The target is ketohydroxyglutarate aldolase from Pseudonocardiaceae, possibly a single domain of it.

Target sequence: MTHRILVTLDDTGLSHLDKVVADLREAGMRIEQVIEPVGTITGSAPEEALAAVQEVEGVDYVEPEQAPYQLPDPDSDIQ

Starting nanobody (VHH), numbered sequentially along the chain: QVQLVESGGGLVQAGGSLRLSCAASGRTDGILLTAWFRQAPGKEREFVAAVFSSGSTKYADSVKGRFTISRDNAKNTVFLQMNSLKPEDTAVYYCAALSWVDDEDYDYSELYWGQGTQVTVSS

Here is the predicted structure of the unmutated complex.
């Protein structure tokens, strides 16, 4: 199962952004956006890679999208 | 998919306060974070503050202790309370939102920007 994820960086990660991005890719994350000033990276990763992504030096925390992925209704805004 | 409208800017004397608002509309259920940036004439745009969907916040060092970012989930509105304003805070303030975008064959995120609101702090 693949999760959309948001990764937040600590001060160390912000100082070495290029390395953190490379390490995240090696851990199995597909990088979509890097928002350097906020210290935030978005993308996706398979569930089995989430632990490795969280262990990357410079990562503060990882927030996977909540429930297992399902196709959204374009008009749905309440469950 | 997301539209952002800033308000609350204006002219204020040093030491004063302003409260900026960022109202989001459209597909707001995928918003991951809302942030404030600012840009003074002749300078690069710089990060000010962010609030994440989790409720966590981040602040630039230059505004810590003076600015507070908050979110009213019922109204899809994010606020920036700016206290103890200094002339150095003079800038156009931009709201930005990072949101997941659910499209037919792929998922991705996009960063959406408002048009900005001027804040001027006089000495």
């Amino acid at each position: 199962m693949t999760h959309r994820i948001l990764v937040t960086l600590d001060d160390t990660g912000l100082s070495h952004l290029d390395k953190v991005v490379a390490d995240l890719r090696e851990a199995g994350m597909r990088i979509e956006q890097v928002i350097e000033p906020v210290g935030t990276i978005t993308g996706s990763a398979p569930e089995e890679a989430l632990a490795a992504v969280q262990e990357v030096e410079g990562v503060d925390y990882v927030e996977p999208e909540q429930a297992p992925y399902q196709l959204p209704d374009p008009d749905s805004d309440i469950q | 998919q997301v539209q952002l409208v800033e308000s609350g800017g204006g002219l204020v004397q040093a030491g004063g306060s302003l409260r900026l608002s960022c109202a989001a509309s459209g597909r707001t259920d995928g918003i991951l974070l809302t942030a404030w940036f600012r840009q003074a004439p002749g300078k690069e745009r710089e990060f000010v503050a962010a609030v994440f969907s989790s409720g966590s916040t981040k602040y630039a060092d230059s505004v810590k202790g003076r600015f507070t970012i908050s979110r009213d989930n019922a109204k899809n509105t994010v606020f920036l309370q700016m206290n103890s304003l200094k002339p150095e805070d003079t800038a156009v303030y931009y709201c930005a939102a990072l949101s997941w975008v659910d499209d037919e064959d792929y998922d991705y995120s996009e960063l959406y920007w408002g048009q900005g609101t001027q804040v001027t702090v006089s000495s």

None of these nanobodies was made or assayed, and all structures and binding effects are computed predictions.

## Mutant 1: F52I + L98I + W100R + Y108R

In the starting design, the first incumbent, Phe52 lay against target Leu6, Leu98 against Ile35, Trp100 against Arg4, Ile5 and Thr42, and Tyr108 against Glu32. The mutant ranked worse. It could not be placed reliably on the target, perhaps because three aromatic rings were removed at once.

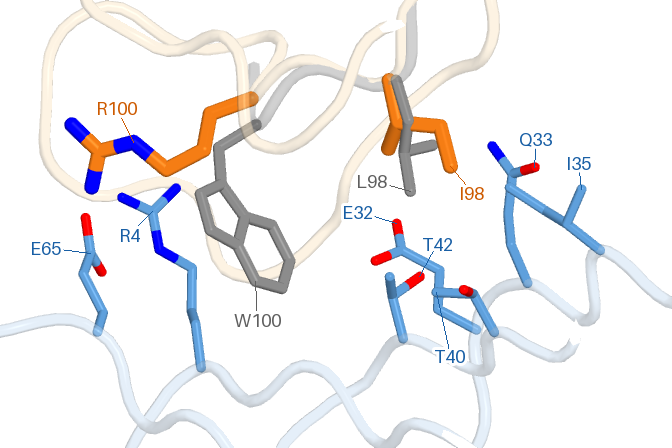
W100R and L98I are laid onto the earlier pose near target Arg4, Ile35 and Thr42, with old side chains gray, new ones orange and target residues blue. Only one of the repeated predictions is pictured each time, with dashes for its possible hydrogen bonds; the text counts only contacts that most of the models share.

## Mutant 2: L32T + D107N

Binder Leu32 touched target Leu6, while Asp107 grazed Arg4 and Glu32. The ranking hardly moved, and the incumbent stayed. Thr32 kept the Leu6 contact and Asn107 settled against Arg4. Small gains at target Glu63 and Tyr61 may have balanced a lost contact with Thr40.

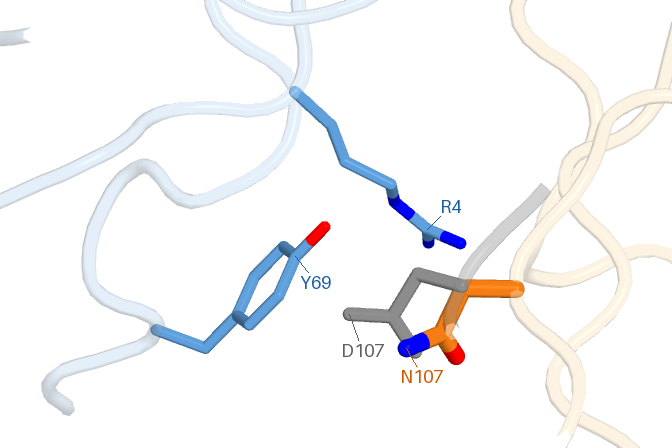
D107N is shown with target Arg4 and Tyr69.

## Mutant 3: A50P

Ala50, in CDR2, only brushed target Val38. With proline there, the nanobody was predicted to bind far more weakly, and no dependable pose emerged. Proline restricts the backbone and lacks an amide hydrogen, so it probably disturbed the strand supporting CDR2.

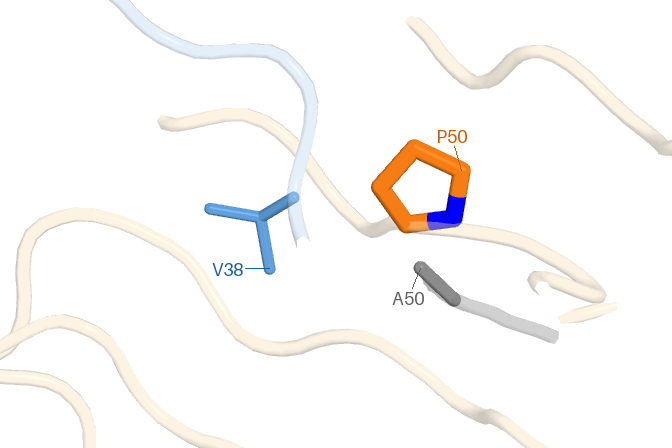
A50P is shown beside target Val38.

## Mutant 4: K58A

Lys58 of CDR2 hydrogen-bonded to the backbone of target Leu9 and Val38. This mutant ranked far worse and had no convincing placement. Alanine's methyl group can neither reach those backbone oxygens nor donate to them, which suggests that the lysine anchored the complex.

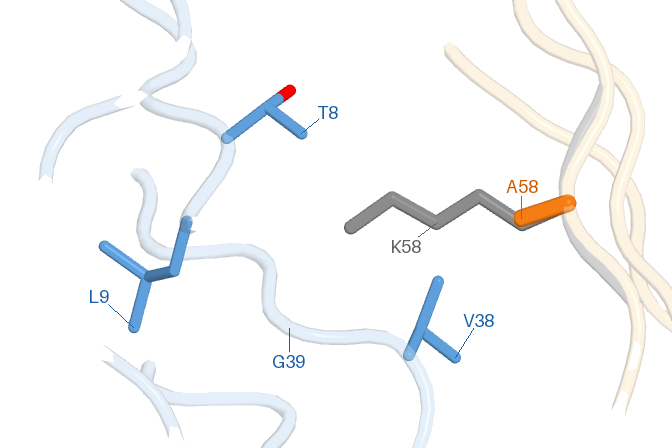
K58A is laid onto the earlier pose near target Leu9 and Val38.

## Mutant 5: K58E + V101F

The bonds from Lys58 to the target backbone were again at stake, along with a faint contact between binder Val101 and target Arg4. Predicted binding was much weaker, and the pose was uncertain. Glutamate cannot normally donate to carbonyl oxygens and would tend to repel them, although Phe101 may also have contributed.

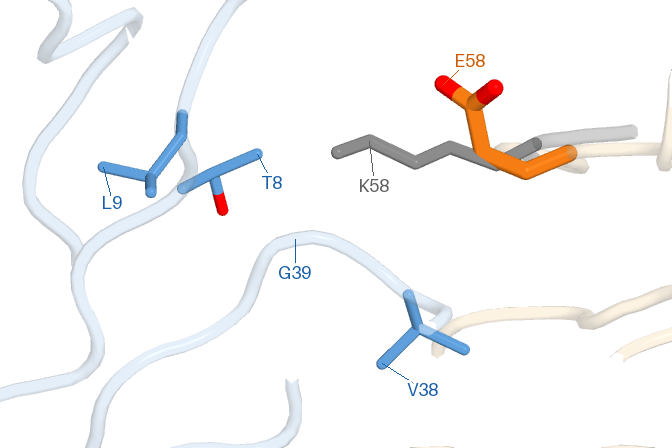
K58E is shown with target Thr8, Leu9, Val38 and Gly39.

## Mutant 6: S53A + W100D + D107M + S109Y

Binder Ser53 skimmed target Glu63, and Asp107 skimmed Arg4 and Glu32. Trp100 covered Arg4, Ile5 and Thr42, while Ser109 hydrogen-bonded to Glu32, Gln33 and Thr42. The mutant ranked about level with the incumbent and was not kept.

The nanobody had repositioned. Ala53 and Asp100 made little contact, but Met107 lay along target Arg4 and Glu32, and Tyr109 bonded to Gln33 and Glu65. These contacts seem to have offset the losses, which included those of framework Phe47.

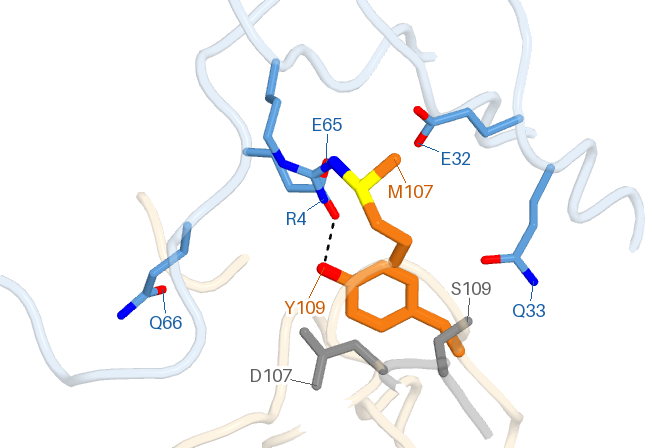
S109Y and D107M are shown near target Arg4, Glu32, Gln33 and Glu65, with the old binder laid onto the new pose.

## Mutant 7: F52L

Phe52, in CDR2, rested on target Leu6. Leucine left predicted binding essentially unchanged, so the incumbent remained. Leu52 made only glancing contacts and binder Lys58 lost its bond to target Leu9, but binder Ala50 closed in on Val38. A smaller hydrophobic residue was apparently tolerable when its neighbors adjusted.

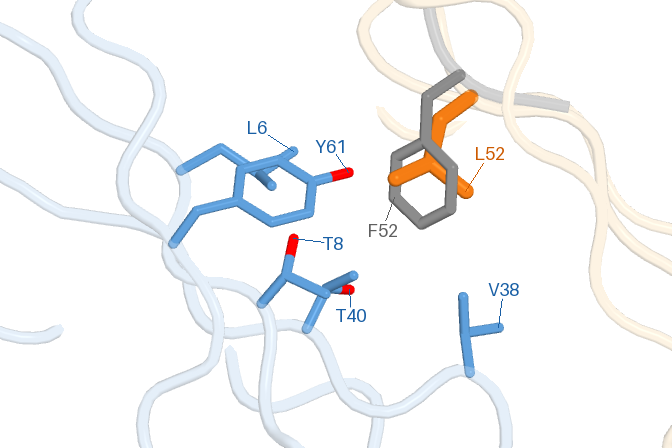
F52L is shown among target Leu6, Thr8, Val38, Thr40 and Tyr61.

## Mutant 8: L111Y

Leu111 of CDR3 lightly touched target Gln33 and Ile35. The tyrosine mutant ranked worse, with no trustworthy pose. The larger ring may have lacked room, though such faint original contacts offered little explanation.

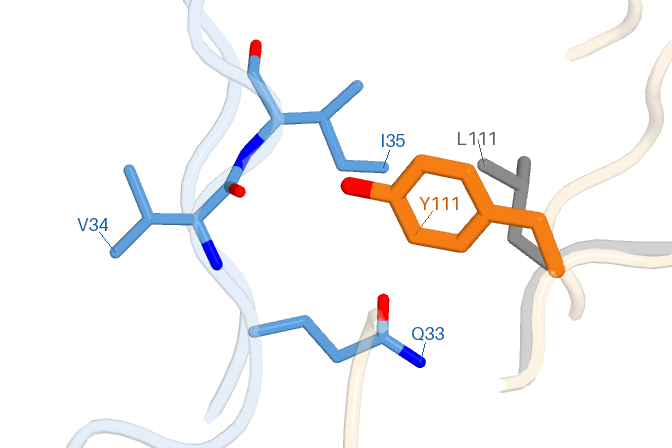
L111Y is laid onto the earlier pose beside target Gln33, Val34 and Ile35.

## Mutant 9: F52I + K58M

In the incumbent, Phe52 met target Leu6 and Lys58 bonded to the backbone of Leu9 and Val38. Weaker binding was predicted for the mutant, whose placement was unresolved. Methionine has much of lysine's length but no charged donor, so the lost hydrogen bonds were a plausible cause. Ile52 was not tested alone.

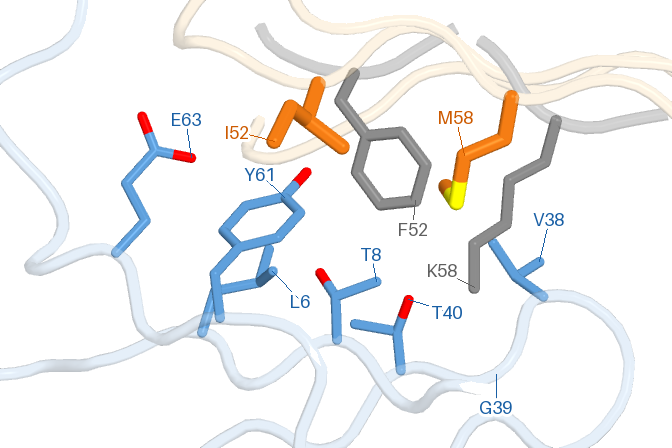
F52I and K58M are shown with target Leu6, Thr8, Val38 and Gly39.

## Mutant 10: D107Y

Asp107, in CDR3, made only marginal contact with target Arg4 and Glu32. This mutant ranked far better and became the incumbent. Tyr107 spread across target Thr2, His3, Arg4 and Ser44, a surface the short aspartate had left largely unused. That added packing probably outweighed the loss of a backbone bond from binder Ser109 to target Gln33.

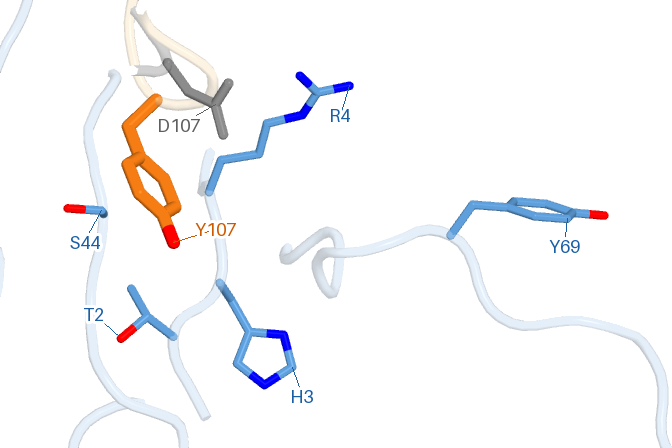
D107Y is shown with target Thr2, His3, Arg4 and Ser44.

## Mutant 11: V101D + D103S + Y106R + Y107D

Binder Val101 and Asp103 had no lasting hold on the target. Tyr106 bonded to target Arg4 and Gln66 and touched Ala67, while Tyr107 covered its new patch. The mutant was predicted to bind far more weakly.

Asp101 scarcely reached the target, Ser103 and Arg106 made no consistent contact, and Asp107 retained only Arg4. Losing both tyrosines was the likeliest cause, particularly since Y107D reversed the preceding gain.

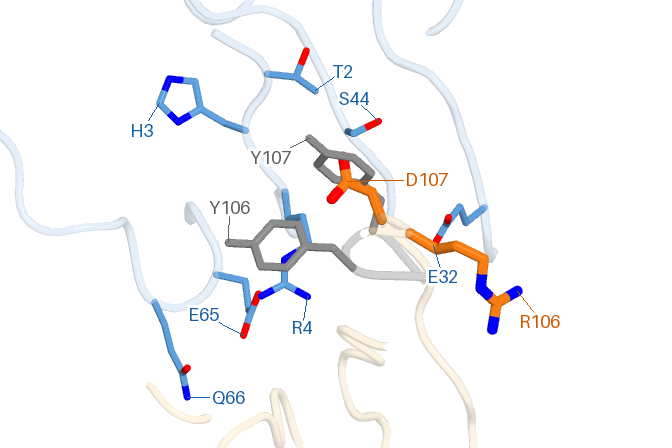
Y107D and Y106R are shown near target Thr2, His3, Arg4, Ser44 and Gln66.

## Mutant 12: F52Y + L98I

In the incumbent, Phe52 lay on target Thr8 and Leu98 on Ile35. Together these conservative edits ranked far worse. Tyr52 reached target Leu6 as well, and Ile98 added Val38 and Thr40, but the nanobody sat differently. Binder Trp100 left target Thr42 and Tyr106 let go of Arg4, so the local gains may have come at the expense of the wider fit.

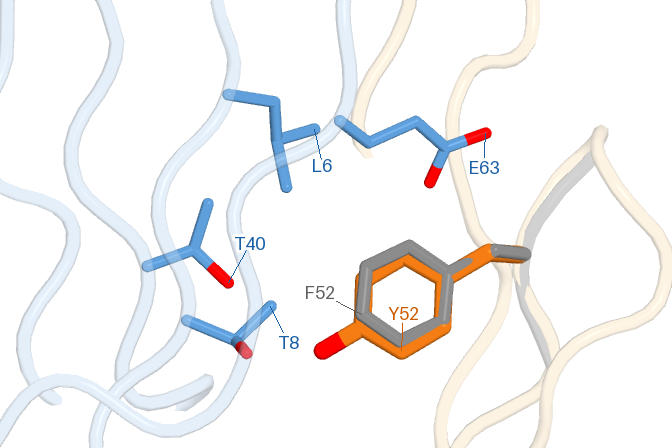
F52Y is shown near target Leu6, Thr8 and Thr40, with the old binder laid onto the new pose.

## Mutant 13: S54R + W100F + Y106H + L111P

Binder Ser54 had slight contact with target Tyr61, as did Leu111 with Gln33 and Ile35. Trp100 covered Arg4, Ile5 and Thr42, and Tyr106 engaged Arg4, Gln66 and Ala67. The prediction was for much weaker binding, without a credible pose. Smaller rings or a proline in CDR3 could have been responsible, but their effects could not be separated.

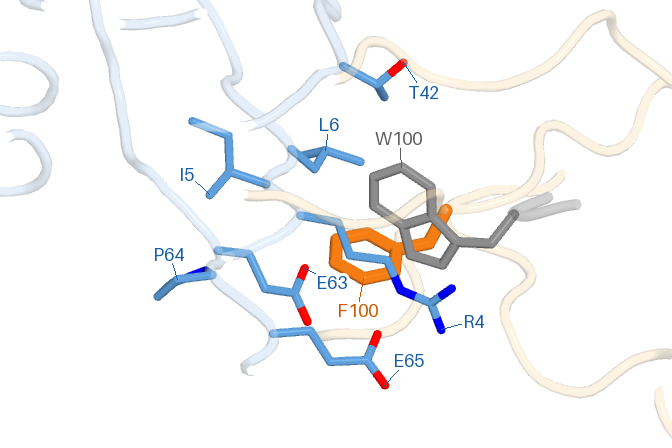
W100F is laid onto the earlier pose near target Arg4, Ile5 and Thr42.

## Mutant 14: L33F + S53R

Leu33 of CDR1 touched target Thr40, and Ser53 of CDR2 just reached Glu63. The pair ranked better and was carried forward as the new incumbent.

Phe33 extended over target Ile35, Val38 and Thr40, while Arg53 formed salt bridges with Glu63 and Glu65. Each suited its surroundings, with a ring on a largely nonpolar patch and a positive charge beside acids. Either or both could have supplied the gain.

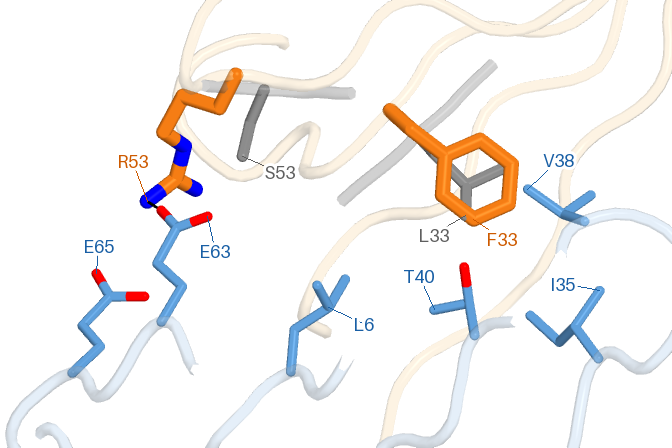
L33F and S53R are shown with target Ile35, Val38, Thr40, Glu63 and Glu65.

## Mutant 15: D103S

Asp103, in CDR3, grazed target Tyr69. Serine made no appreciable difference to the ranking and was not adopted. Ser103 had no persistent contact. Binder Tyr106 gained hydrogen bonds to target Arg4 and Gln66, while Asp102 lost its salt bridge to Arg4 and Tyr107 left Leu71, apparently an even exchange.

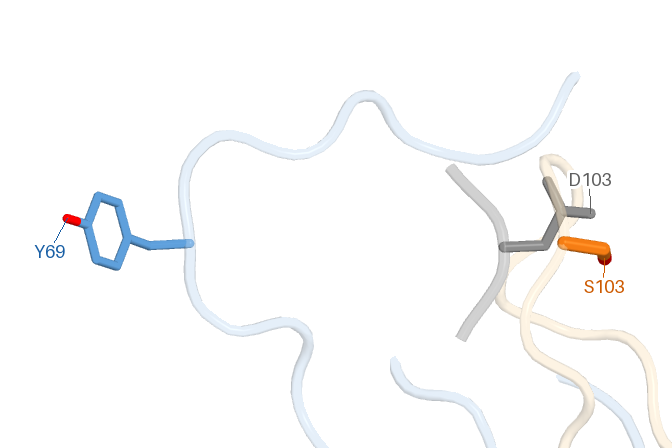
D103S is shown beside target Tyr69.

## Mutant 16: F33E + F52V + L98P + S109L

Binder Phe33, Phe52 and Leu98 together covered target Leu6, Thr8, Ile35, Val38 and Thr40. Ser109 hydrogen-bonded to Glu32, Gln33 and Thr42. This mutant ranked far worse than the incumbent.

The nanobody moved, leaving Glu33 and Val52 almost out of contact and Pro98 against target Val38. Leu109 touched Ile35 and Thr42 but kept only a backbone bond to Gln33. Stripping the hydrophobic center while removing serine's hydroxyl probably accounted for the loss.

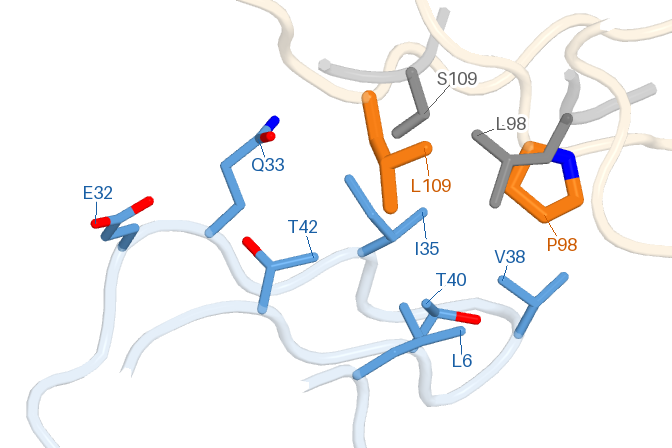
S109L and L98P are shown near target Glu32, Gln33, Ile35, Val38 and Thr42.

## Mutant 17: S54R + S56D + E104R + Y107E

Binder Ser54 hydrogen-bonded to target Tyr61, which Ser56 only brushed. Glu104 had no regular partner, and Tyr107 engaged Thr2, Ser44 and Leu71. The mutant was predicted to bind more tightly, and all four edits passed into the new incumbent.

Arg54 and Asp56 both lay against target Tyr61, with Asp56 supplying a hydrogen bond. Arg104 found no stable partner, and Glu107 merely grazed Glu32. However, binder Val101 and Tyr108 gained backbone bonds to target Arg4. These bonds and the Tyr61 contacts may have more than replaced the tyrosine's packing, though no edit could be credited individually.

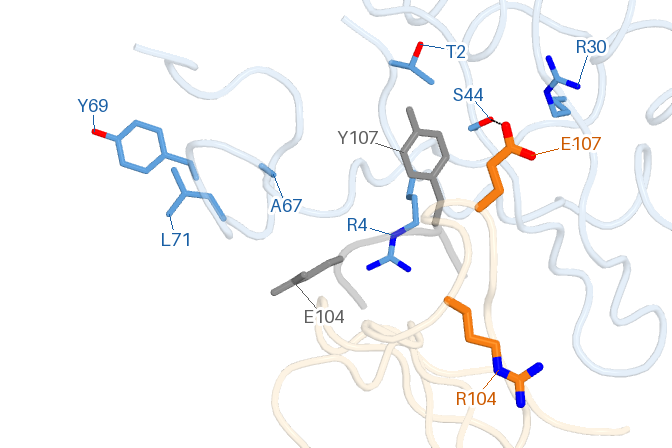
Y107E and E104R are shown with target Thr2, Arg4, Ser44 and Leu71.

## Mutant 18: A50I

Binder Ala50 still lay just within reach of target Val38. Isoleucine ranked worse, so alanine stayed. Ile50 did press against Val38, but binder Phe52 lost that contact and Asp56 parted from target Tyr61. The branched side chain probably displaced its CDR2 neighbors.

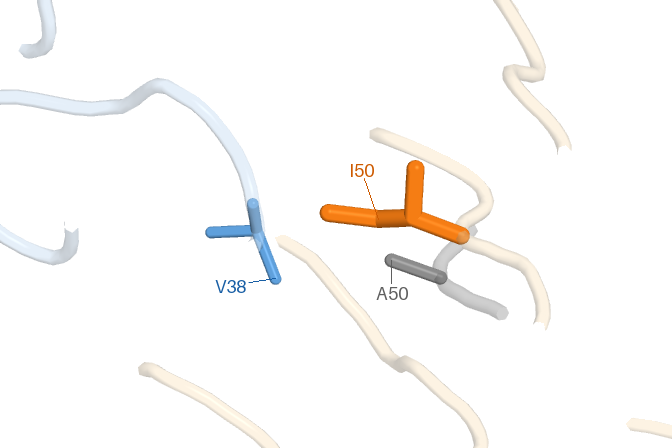
A50I is shown beside target Val38.

## Mutant 19: R53S + R54N + Y106N + E107P

Binder Arg53 formed a salt bridge with target Glu63, and Arg54 leaned on Tyr61. Tyr106 no longer held the target consistently, and Glu107 skimmed Glu32. The mutant was predicted to bind more weakly and was set aside.

Ser53 and Asn54 hydrogen-bonded to target Glu63 and Tyr61 respectively, while Asn106 and Pro107 added little. The salt bridge was gone, binder Asp56 left Tyr61, and Tyr108 lost its backbone bond to Glu32. The new neutral bonds presumably could not cover those losses.

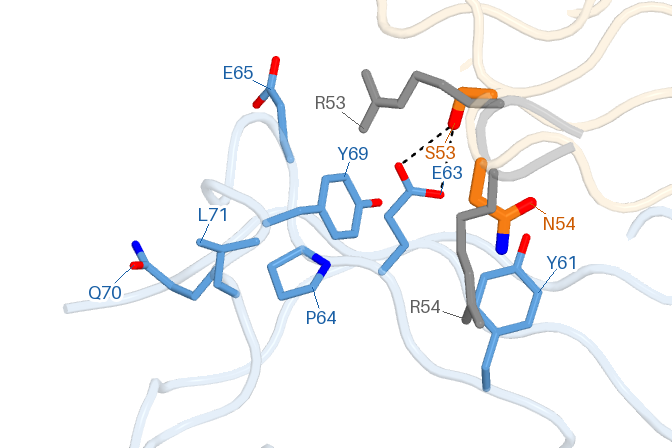
R54N and R53S are shown near target Tyr61, Glu63 and Glu65.

## The resulting design

Mutant 17 was the best overall. It ranked far better than the start and had a confidently predicted interface. Its net edits were L33F + S53R + S54R + S56D + E104R + D107E.

Final sequence: QVQLVESGGGLVQAGGSLRLSCAASGRTDGILFTAWFRQAPGKEREFVAAVFRRGDTKYADSVKGRFTISRDNAKNTVFLQMNSLKPEDTAVYYCAALSWVDDRDYEYSELYWGQGTQVTVSS

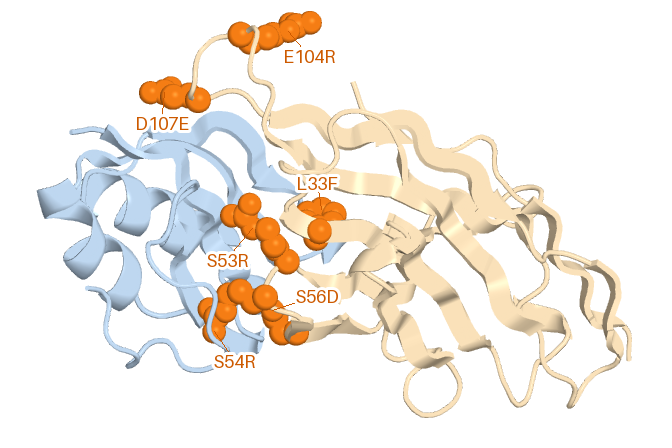
The whole final complex is shown with the target pale blue, the binder pale orange and side chains that differ from the start as orange spheres.

## What the target wants

The predictions favored hydrophobic cover for target Leu6, Ile35, Pro37, Val38 and Thr40. Binder Phe33, Phe52, framework Phe37 and Phe47, Leu32 and Leu98 provided it, although Thr32 and Leu52 were tolerated. The clearest requirement was a long, positive hydrogen-bond donor at binder position 58, where lysine reached the backbone of target Leu9, Val38 and Gly39.

Around this center, the favored design placed binder Arg53 against target Glu63, and Arg54 and Asp56 against Tyr61. In CDR3, Trp100 covered target Arg4, Ile5, Thr42 and Glu65, while Ser109 bonded to Glu32, Gln33 and Thr42. Those two binder residues were replaced without cost only together, in a repositioned complex. Target Arg4 was well served either by tyrosine at binder position 107 or by backbone bonds from Val101 and Tyr108 alongside a salt bridge from Asp102.

The predictions argued against replacing binder Lys58, putting proline or a bulky branched residue at position 50, putting tyrosine at 111, or stripping several aromatic contacts at once. Added contacts tended to help only when the rest of the interface was preserved or compensated.